User: My target is flagellin from Lachnospiraceae: MAYRDENGKITIDDVAAGEDIRKIERAQAILQNALQSLRAAQTEGANSKGQTAQAIYDKSQELINQIQRLDNNLEETTNYIRHVLAVYKAKDEMLKAIMASQNMV

The starting design is an antibody Fv: VH: DVQLQESGPGLVKPSQSLSLTCSVTGYSIANKNFWNWIRQFPGNKLEWMGYIFYKESTEYNPSLKNRVSITRDTSKNQFFLKLNSVTAEDTARYYCTREFNQIFYWGQGTLVTVSA VL: DIVMTQSQKFMSTSVGDRVSITCKASQNVGSEVAWYQQKPGQSPKLLIYSASNRHTGVPDRFTGSGSGTDFTLTINNMKSEDLADYFCQQSYYDEITFGAGTKLELK

Predicted structure:
């Protein structure tokens, strides 16, 4: 999440980090839409019989699993970026408090 | 057929909070989409206020950061806007939107007037 | 803060004309620009997304072009129903911003 101070700008690369998070979240949205389509196709194909129908079902299930793993990896990436941003924000708030106490007294 | 409908009080007193509801039909808000609030002032200026994404991931307009919050209730298929400490400058038509892959789907908007 | 500038607030035009509405971004926004049409009492209607992709149901007389910082919405063979406000919008950054709008008027 990009961080911007309402009284001033925190410039710890938060614009670049916010851009990365938004792009990753867009990819997750696209992957979920693909999963929904694949699951709908599986349900429609479940009324078919034969070795070819079963093979198509099994292959689509493999693809569903792969897409789900990719989505999980993307979510872990956004969690990591948010954690890094939170650490930098905490350090910046600490520095501001130190600088304010030096100026106020 | 996906529809978004804004609702809430049309008149809010200065210094109070503005609360709006977006009711979504035909699509689950639990899906990984961006659920935005956007407002339009008299004179037609458009301002994005923020969004909520999956697992309550939110992003807000920096000019509104300490005043705005967006939440959701997936069991009711609704998401909400709260804007604190309103003034006459917050008088606008408020829209909720669904955003997927750079395409925005707009509600009809609801007019909110901030007046004593 | 990403400013989208539509330098012309009003444009005078006639039916049948070719009209070009411009939008300049203060920073590189790639191709992540949308164009909206808005008529009185209505919500904004998406015309163009990703700079040049026409949204479903939009007449082919509407075309979008540009990338980076300079974007153009072109209306070929202007029709009376095209008299409206037009807004550009960038979604490249997490802070979504809009142009101030361009109002098309009859000459």
């Amino acid at each position: 999440m990009a961080y911007r101070d309402e009284n001033g700008k925190i410039t710890i690369d938060d614009v670049a980090a916010g851009e990365d998070i938004r792009k990753i979240e867009r990819a997750q949205a696209i992957l979920q839409n693909a999963l929904q389509s694949l699951r709908a196709a599986q349900t429609e194909g479940a009324n078919s019989k034969g070795q070819t129908a079963q093979a198509i079902y099994d292959k689509s299930q493999e693809l569903i699993n792969q897409i789900q793993r990719l989505d999980n990896n993307l979510e872990e990436t956004t969690n990591y970026i948010r954690h890094v941003l939170a650490v930098y924000k905490a350090k910046d708030e600490m520095l501001k408090a130190i600088m304010a106490s030096q100026n106020m007294v | 057929d996906v529809q978004l409908q804004e609702s809430g009080p049309g008149l809010v007193k200065p210094s109070q909070s503005l609360s709006l509801t977006c009711s979504v039909t035909g699509y689950s808000i639990a899906n990984k989409n961006f659920w935005n609030w956007i407002r339009q002032f008299p004179g037609n200026k458009l301002e994005w206020m923020g969004y909520i994404f999956y697992k309550e991931s939110t992003e807000y307009n920096p000019s509104l950061k300490n005043r705005v919050s967006i939440t959701r209730d997936t069991s009711k298929n609704q998401f909400f806007l709260k804007l604190n400490s309103v003034t006459a400058e917050d008088t606008a038509r408020y829209y909720c939107t669904r955003e997927f892959n750079q395409i925005f789907y707009w509600g009809q908007g609801t007019l909110v007037t901030v007046s004593a | 803060d990403i400013v989208m500038t539509q330098s012309q607030k009003f444009m005078s035009t006639s039916v049948g004309d070719r009209v070009s509405i411009t939008c300049k971004a203060s920073q590189n926004v790639g191709s992540e620009v949308a164009w909206y049409q808005q008529k009185p009492g209505q919500s904004p209607k998406l015309l163009i997304y990703s700079a040049s992709n026409r949204h479903t149901g939009v007449p082919d007389r509407f075309t979008g072009s540009g990338s980076g910082t300079d974007f153009t919405l072109t209306i070929n063979n202007m029709k009376s129903e095209d008299l409206a406000d037009y807004f550009c919008q960038q979604s490249y950054y997490d802070e979504i911003t809009f142009g101030a709008g361009t109002k098309l008027e009859l000459k």

How does it sit on the target?

Model: It lies across a helical surface. VH E99 and VL E32 pair with the target's basic patch of R22, K23 and R26, while VH F100 rests against target A29, I30 and N33. CDR-H2 reaches target E25, E75 and R82.

Numbering is sequential along each chain, and residues without VH or VL belong to the target. All structures and outcomes here are computed predictions, not measurements.

User: Would VH K32→T + VH F53→R bind less well than the starting design?

Model: Yes, far less well by prediction. Originally, VH K32 forms a salt bridge with D71 and touches Q28 and Q32, while VH F53 lies against E25. The variant has no reliable pose, and either mutation could be responsible.

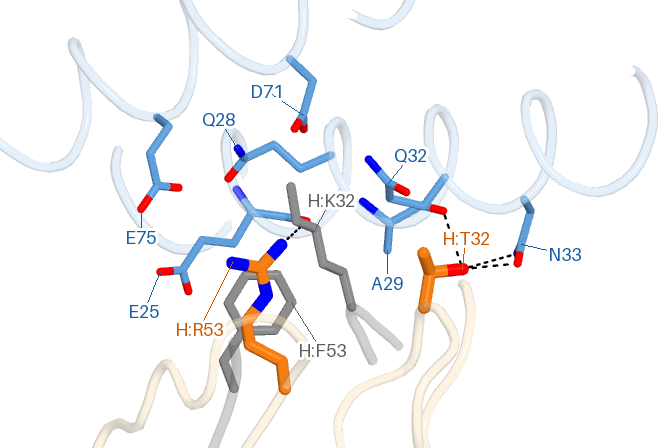
VH K32→T + VH F53→R near E25, Q28, Q32 and D71, with old side chains gray, new ones orange and target residues blue. Only one of the repeated predictions is pictured each time, with dashes for its possible hydrogen bonds; the description keeps to bonds found in a majority of the models.

User: Does VH F100→T improve affinity?

Model: No, predicted affinity drops. The new contacts are uncertain, but threonine is probably too short to replace this CDR-H3 ring across A29, I30 and N33.

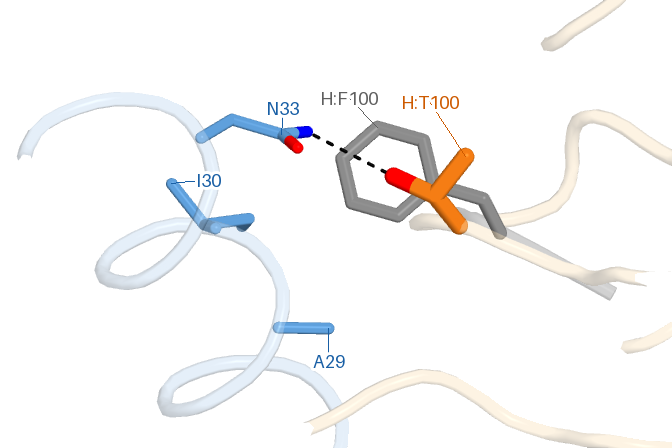
VH F100→T beside target A29, I30 and N33.

User: Is VL E32→F + VL E95→M a tighter or a looser binder than the start?

Model: Much looser in the prediction, with no dependable pose. VL E95 has no steady target contact to lose, so suspicion falls on removing the salt bridges from VL E32 to K23 and R26, though this step cannot separate the two mutations.

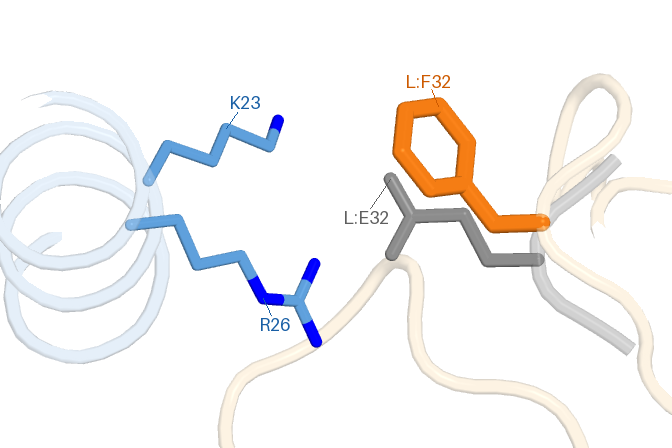
VL E32→F beside target K23 and R26.

User: Would VH F34→R + VH S57→R weaken binding?

Model: Yes, modelled binding is weaker. VH F34 normally lies against E25 and R26, and VH S57 hydrogen-bonds to E25 and R82. Added arginines may be repelled by the target's own, but the variant cannot be placed with confidence.

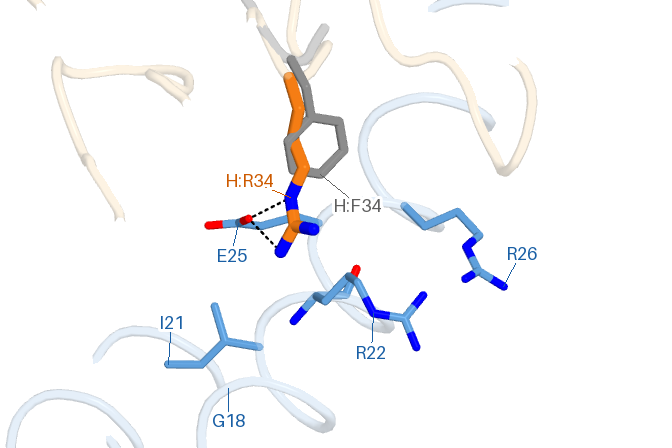
VH F34→R near target R22, E25 and R26.

User: Could you tell me whether VL E32→W improves affinity?

Model: No, computed affinity falls sharply, and the start remains the best design so far. No clear pose emerges, but this single mutation suggests that the CDR-L1 carboxylate matters: an aromatic ring cannot replace its salt bridges to K23 and R26.

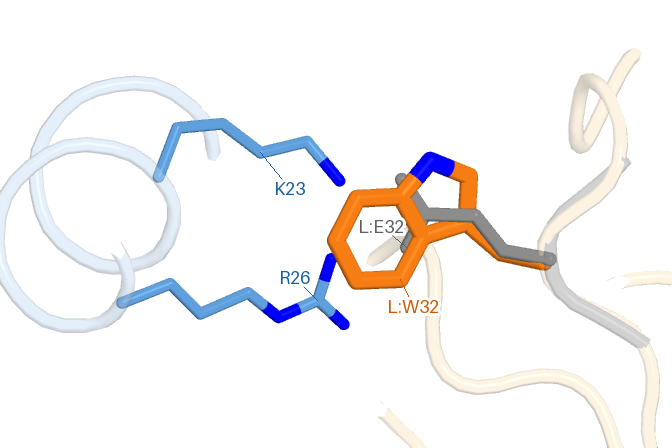
VL E32→W laid onto the earlier pose, beside target K23 and R26.

User: Is VH S57→Y + VH E59→N tighter or looser?

Model: Tighter, as predicted, and both mutations carry forward. VH Y57 trades serine's hydrogen bonds to E25 and R82 for ones to E75 and N79, and lays its ring against E75 and R82. VH Y54 also gains contact with E75, while VL D94 now sits near the like-charged E19. Tyrosine's reach plausibly explains the gain, although VH N59, without steady contact here, may contribute.

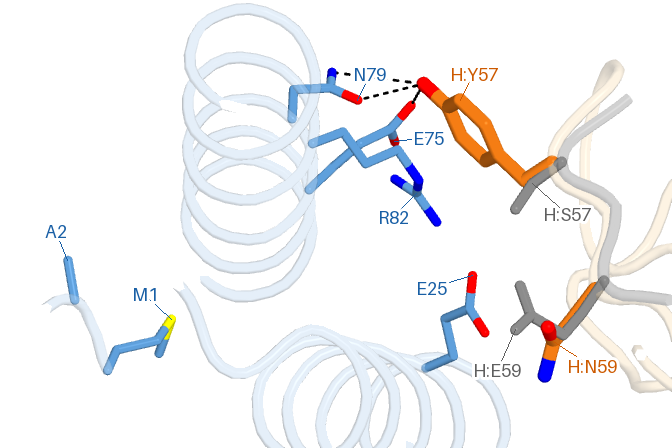
VH S57→Y + VH E59→N with target E25, E75, N79 and R82.

User: Would VH F100→V bind less well than the best design so far?

Model: Yes, it is expected to. Valine keeps no steady contact with A29, I30 or N33, and the hydrogen bond from VH N31 to Q36 disappears. Hydrophobicity without reach seems insufficient here.

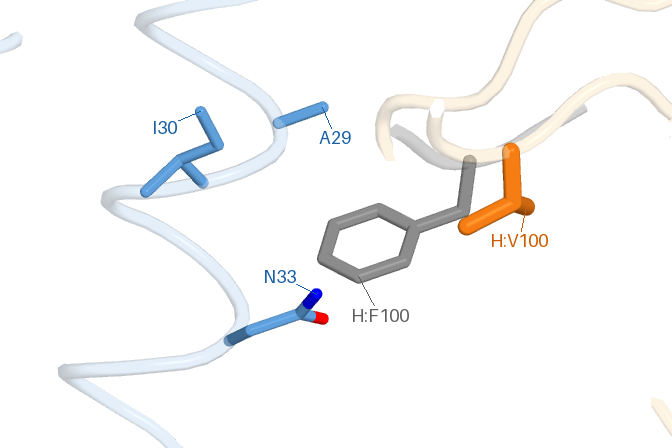
VH F100→V beside target A29, I30 and N33.

User: Does VL S91→F raise affinity?

Model: No, modelled affinity drops. This CDR-L3 serine hydrogen-bonds to R22 and R26 through its backbone, whereas phenylalanine only grazes them, and VL D94 loses contact with R22. The bulky ring probably displaces the loop.

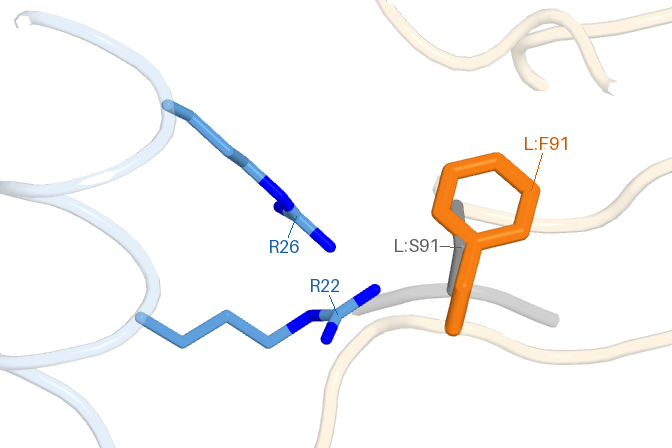
VL S91→F beside target R22 and R26.

User: Relative to the best design so far, is VH F34→I tighter or looser?

Model: Neither; predicted affinity is about level, so phenylalanine stays. Its ring now touches R22, E25 and R26, while isoleucine keeps only E25. New hydrogen bonds, from VH Y54 to E75 and the VH T58 backbone to R82, may compensate.

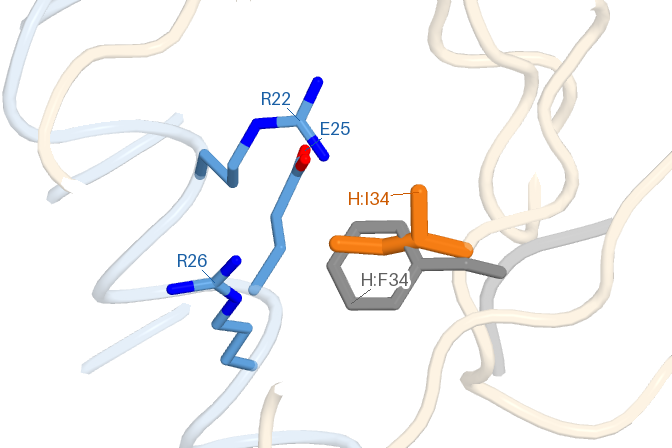
VH F34→I beside target R22, E25 and R26.

User: Would VL D94→L bind less well?

Model: No, it is predicted to bind better, and it is kept. Leucine covers G18, E19 and R22 as aspartate does, but places no negative charge beside E19. Relief of that repulsion is the likely benefit.

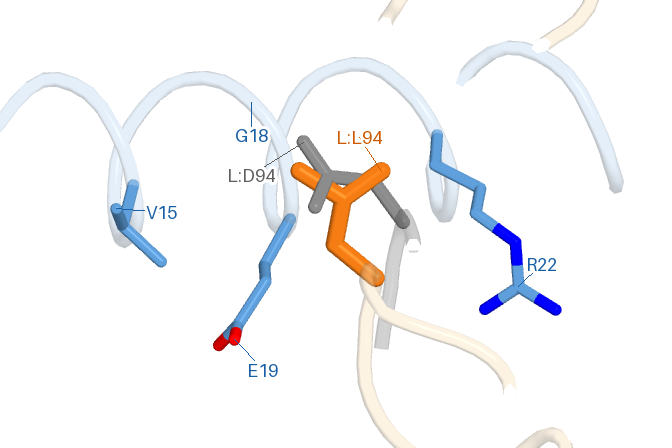
VL D94→L near target G18, E19 and R22.

User: Does VH F100→M improve on that design's affinity?

Model: No, computed affinity holds steady, and phenylalanine remains. Methionine touches A29 but gives up I30 and N33. Its length may explain why it fares better than threonine or valine.

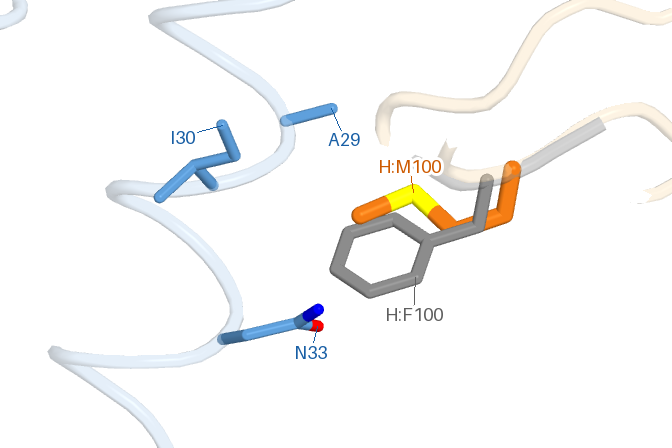
VH F100→M beside target A29, I30 and N33.

User: Does VH F34→K + VH F53→T make binding tighter or looser?

Model: Far looser, by prediction. Two rings that together cover R22, E25, R26 and Q28 are gone, and no trustworthy pose remains. Lost packing, a lysine beside the basic patch, or both could be responsible.

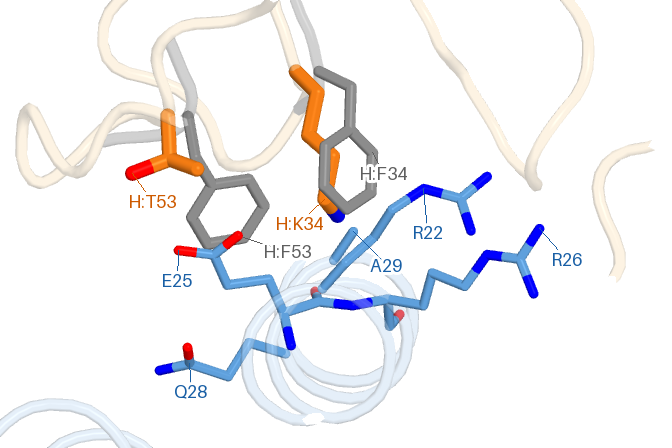
VH F34→K + VH F53→T laid onto the earlier pose, near target R22, E25, R26 and Q28.

User: Would VH Y51→F + VL S91→R bind less well?

Model: Yes, modelled binding is much weaker, with the pose unresolved. Phenylalanine lacks the hydroxyl that VH Y51 offers E25, and arginine brings bulk and positive charge to where VL S91 meets R22 and R26. Either could hurt.

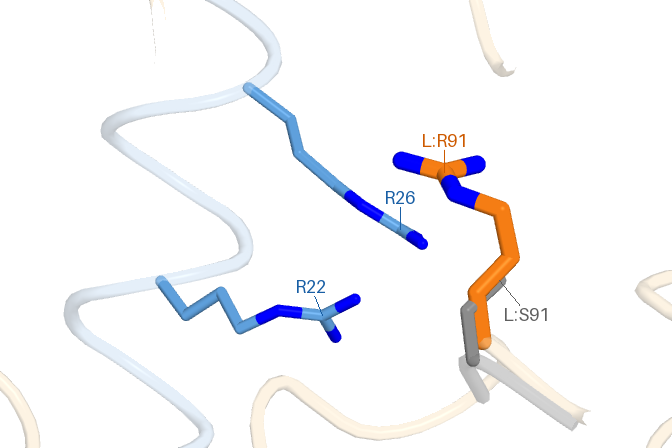
VL S91→R laid onto the earlier pose, beside target R22 and R26.

User: Is affinity improved by VH Y51→W + VH E99→D?

Model: No, predicted affinity drops steeply. Tryptophan still touches R22 but loses the hydrogen bond and packing with E25. Aspartate keeps the charge yet loses the R22 salt bridge, presumably because it is shorter. Their separate costs are unknown.

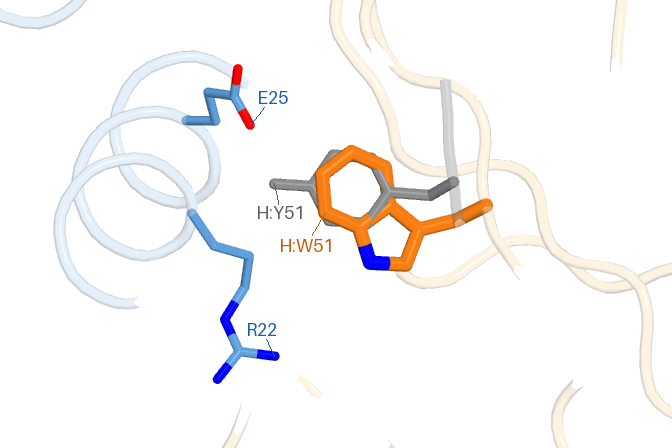
VH Y51→W beside target R22 and E25.

User: Is VH F34→L + VL L94→A tighter or looser than the best design so far?

Model: Neither; expected affinity is similar, and the pair is not adopted. VH L34 retains only R26, and VL A94 only E19. The thinner contacts do not explain the tie, though alanine, like leucine, avoids a charge beside E19.

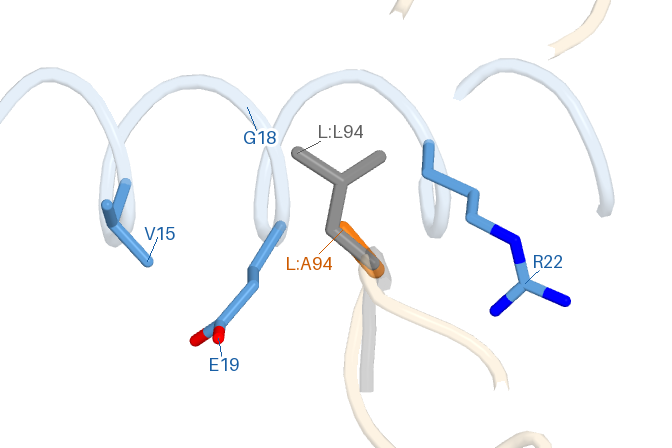
VL L94→A near target G18, E19 and R22.

User: Would VH N31→D bind less well?

Model: No, about as well in the prediction, so asparagine stays. Aspartate loses a hydrogen bond to Q32 but still rests against it and bonds to Q36, which apparently suffices.

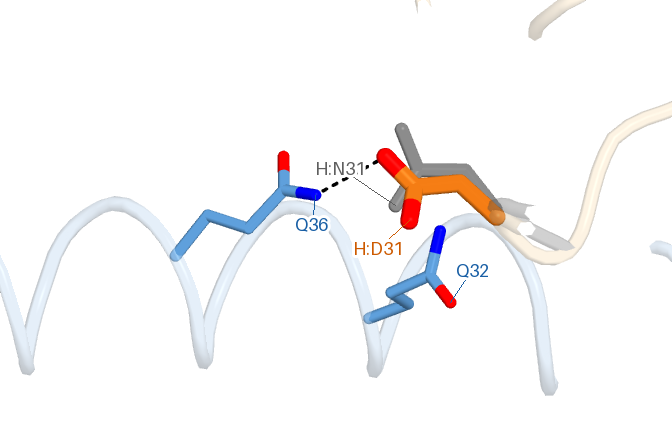
VH N31→D beside target Q32 and Q36.

User: Which design is best overall?

Model: The one carrying VH S57→Y + VH E59→N + VL D94→L: VH: DVQLQESGPGLVKPSQSLSLTCSVTGYSIANKNFWNWIRQFPGNKLEWMGYIFYKEYTNYNPSLKNRVSITRDTSKNQFFLKLNSVTAEDTARYYCTREFNQIFYWGQGTLVTVSA VL: DIVMTQSQKFMSTSVGDRVSITCKASQNVGSEVAWYQQKPGQSPKLLIYSASNRHTGVPDRFTGSGSGTDFTLTINNMKSEDLADYFCQQSYYLEITFGAGTKLELK

It is predicted to bind far better than the start, with moderate confidence in the interface. In this complex, VH N59 hydrogen-bonds to the backbone of G18.

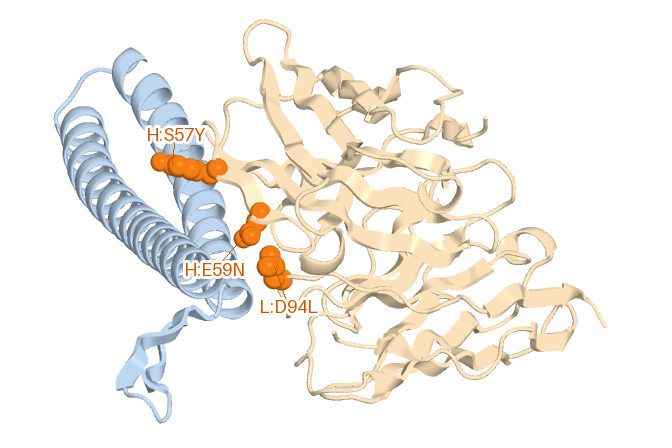
The whole final complex, with the target pale blue, the binder pale orange and side chains that differ from the start as orange spheres.

User: What does this target want from a binder?

Model: The predictions favor acids facing the basic patch: VL E32 against R26 and, on evidence from a paired mutation only, VH E99 against R22. Nearby they favor a small residue at VL 91 and a hydrophobic one at VH 34. VH 100 appears to need a long nonpolar side chain, such as phenylalanine or methionine, to reach A29.

The predicted gains come from an uncharged VL 94 beside E19, and from VH Y57 reaching E75, N79 and R82, introduced together with VH N59. VH K32, VH Y51 and VH F53 look worth keeping, though none is tested alone, while VH 31 accepts asparagine or aspartate.

The predictions argue against aromatics at VL 32, bulk at VL 91, short side chains at VH 100, an acid at VL 94 and, more tentatively, positive charges near the target's arginines.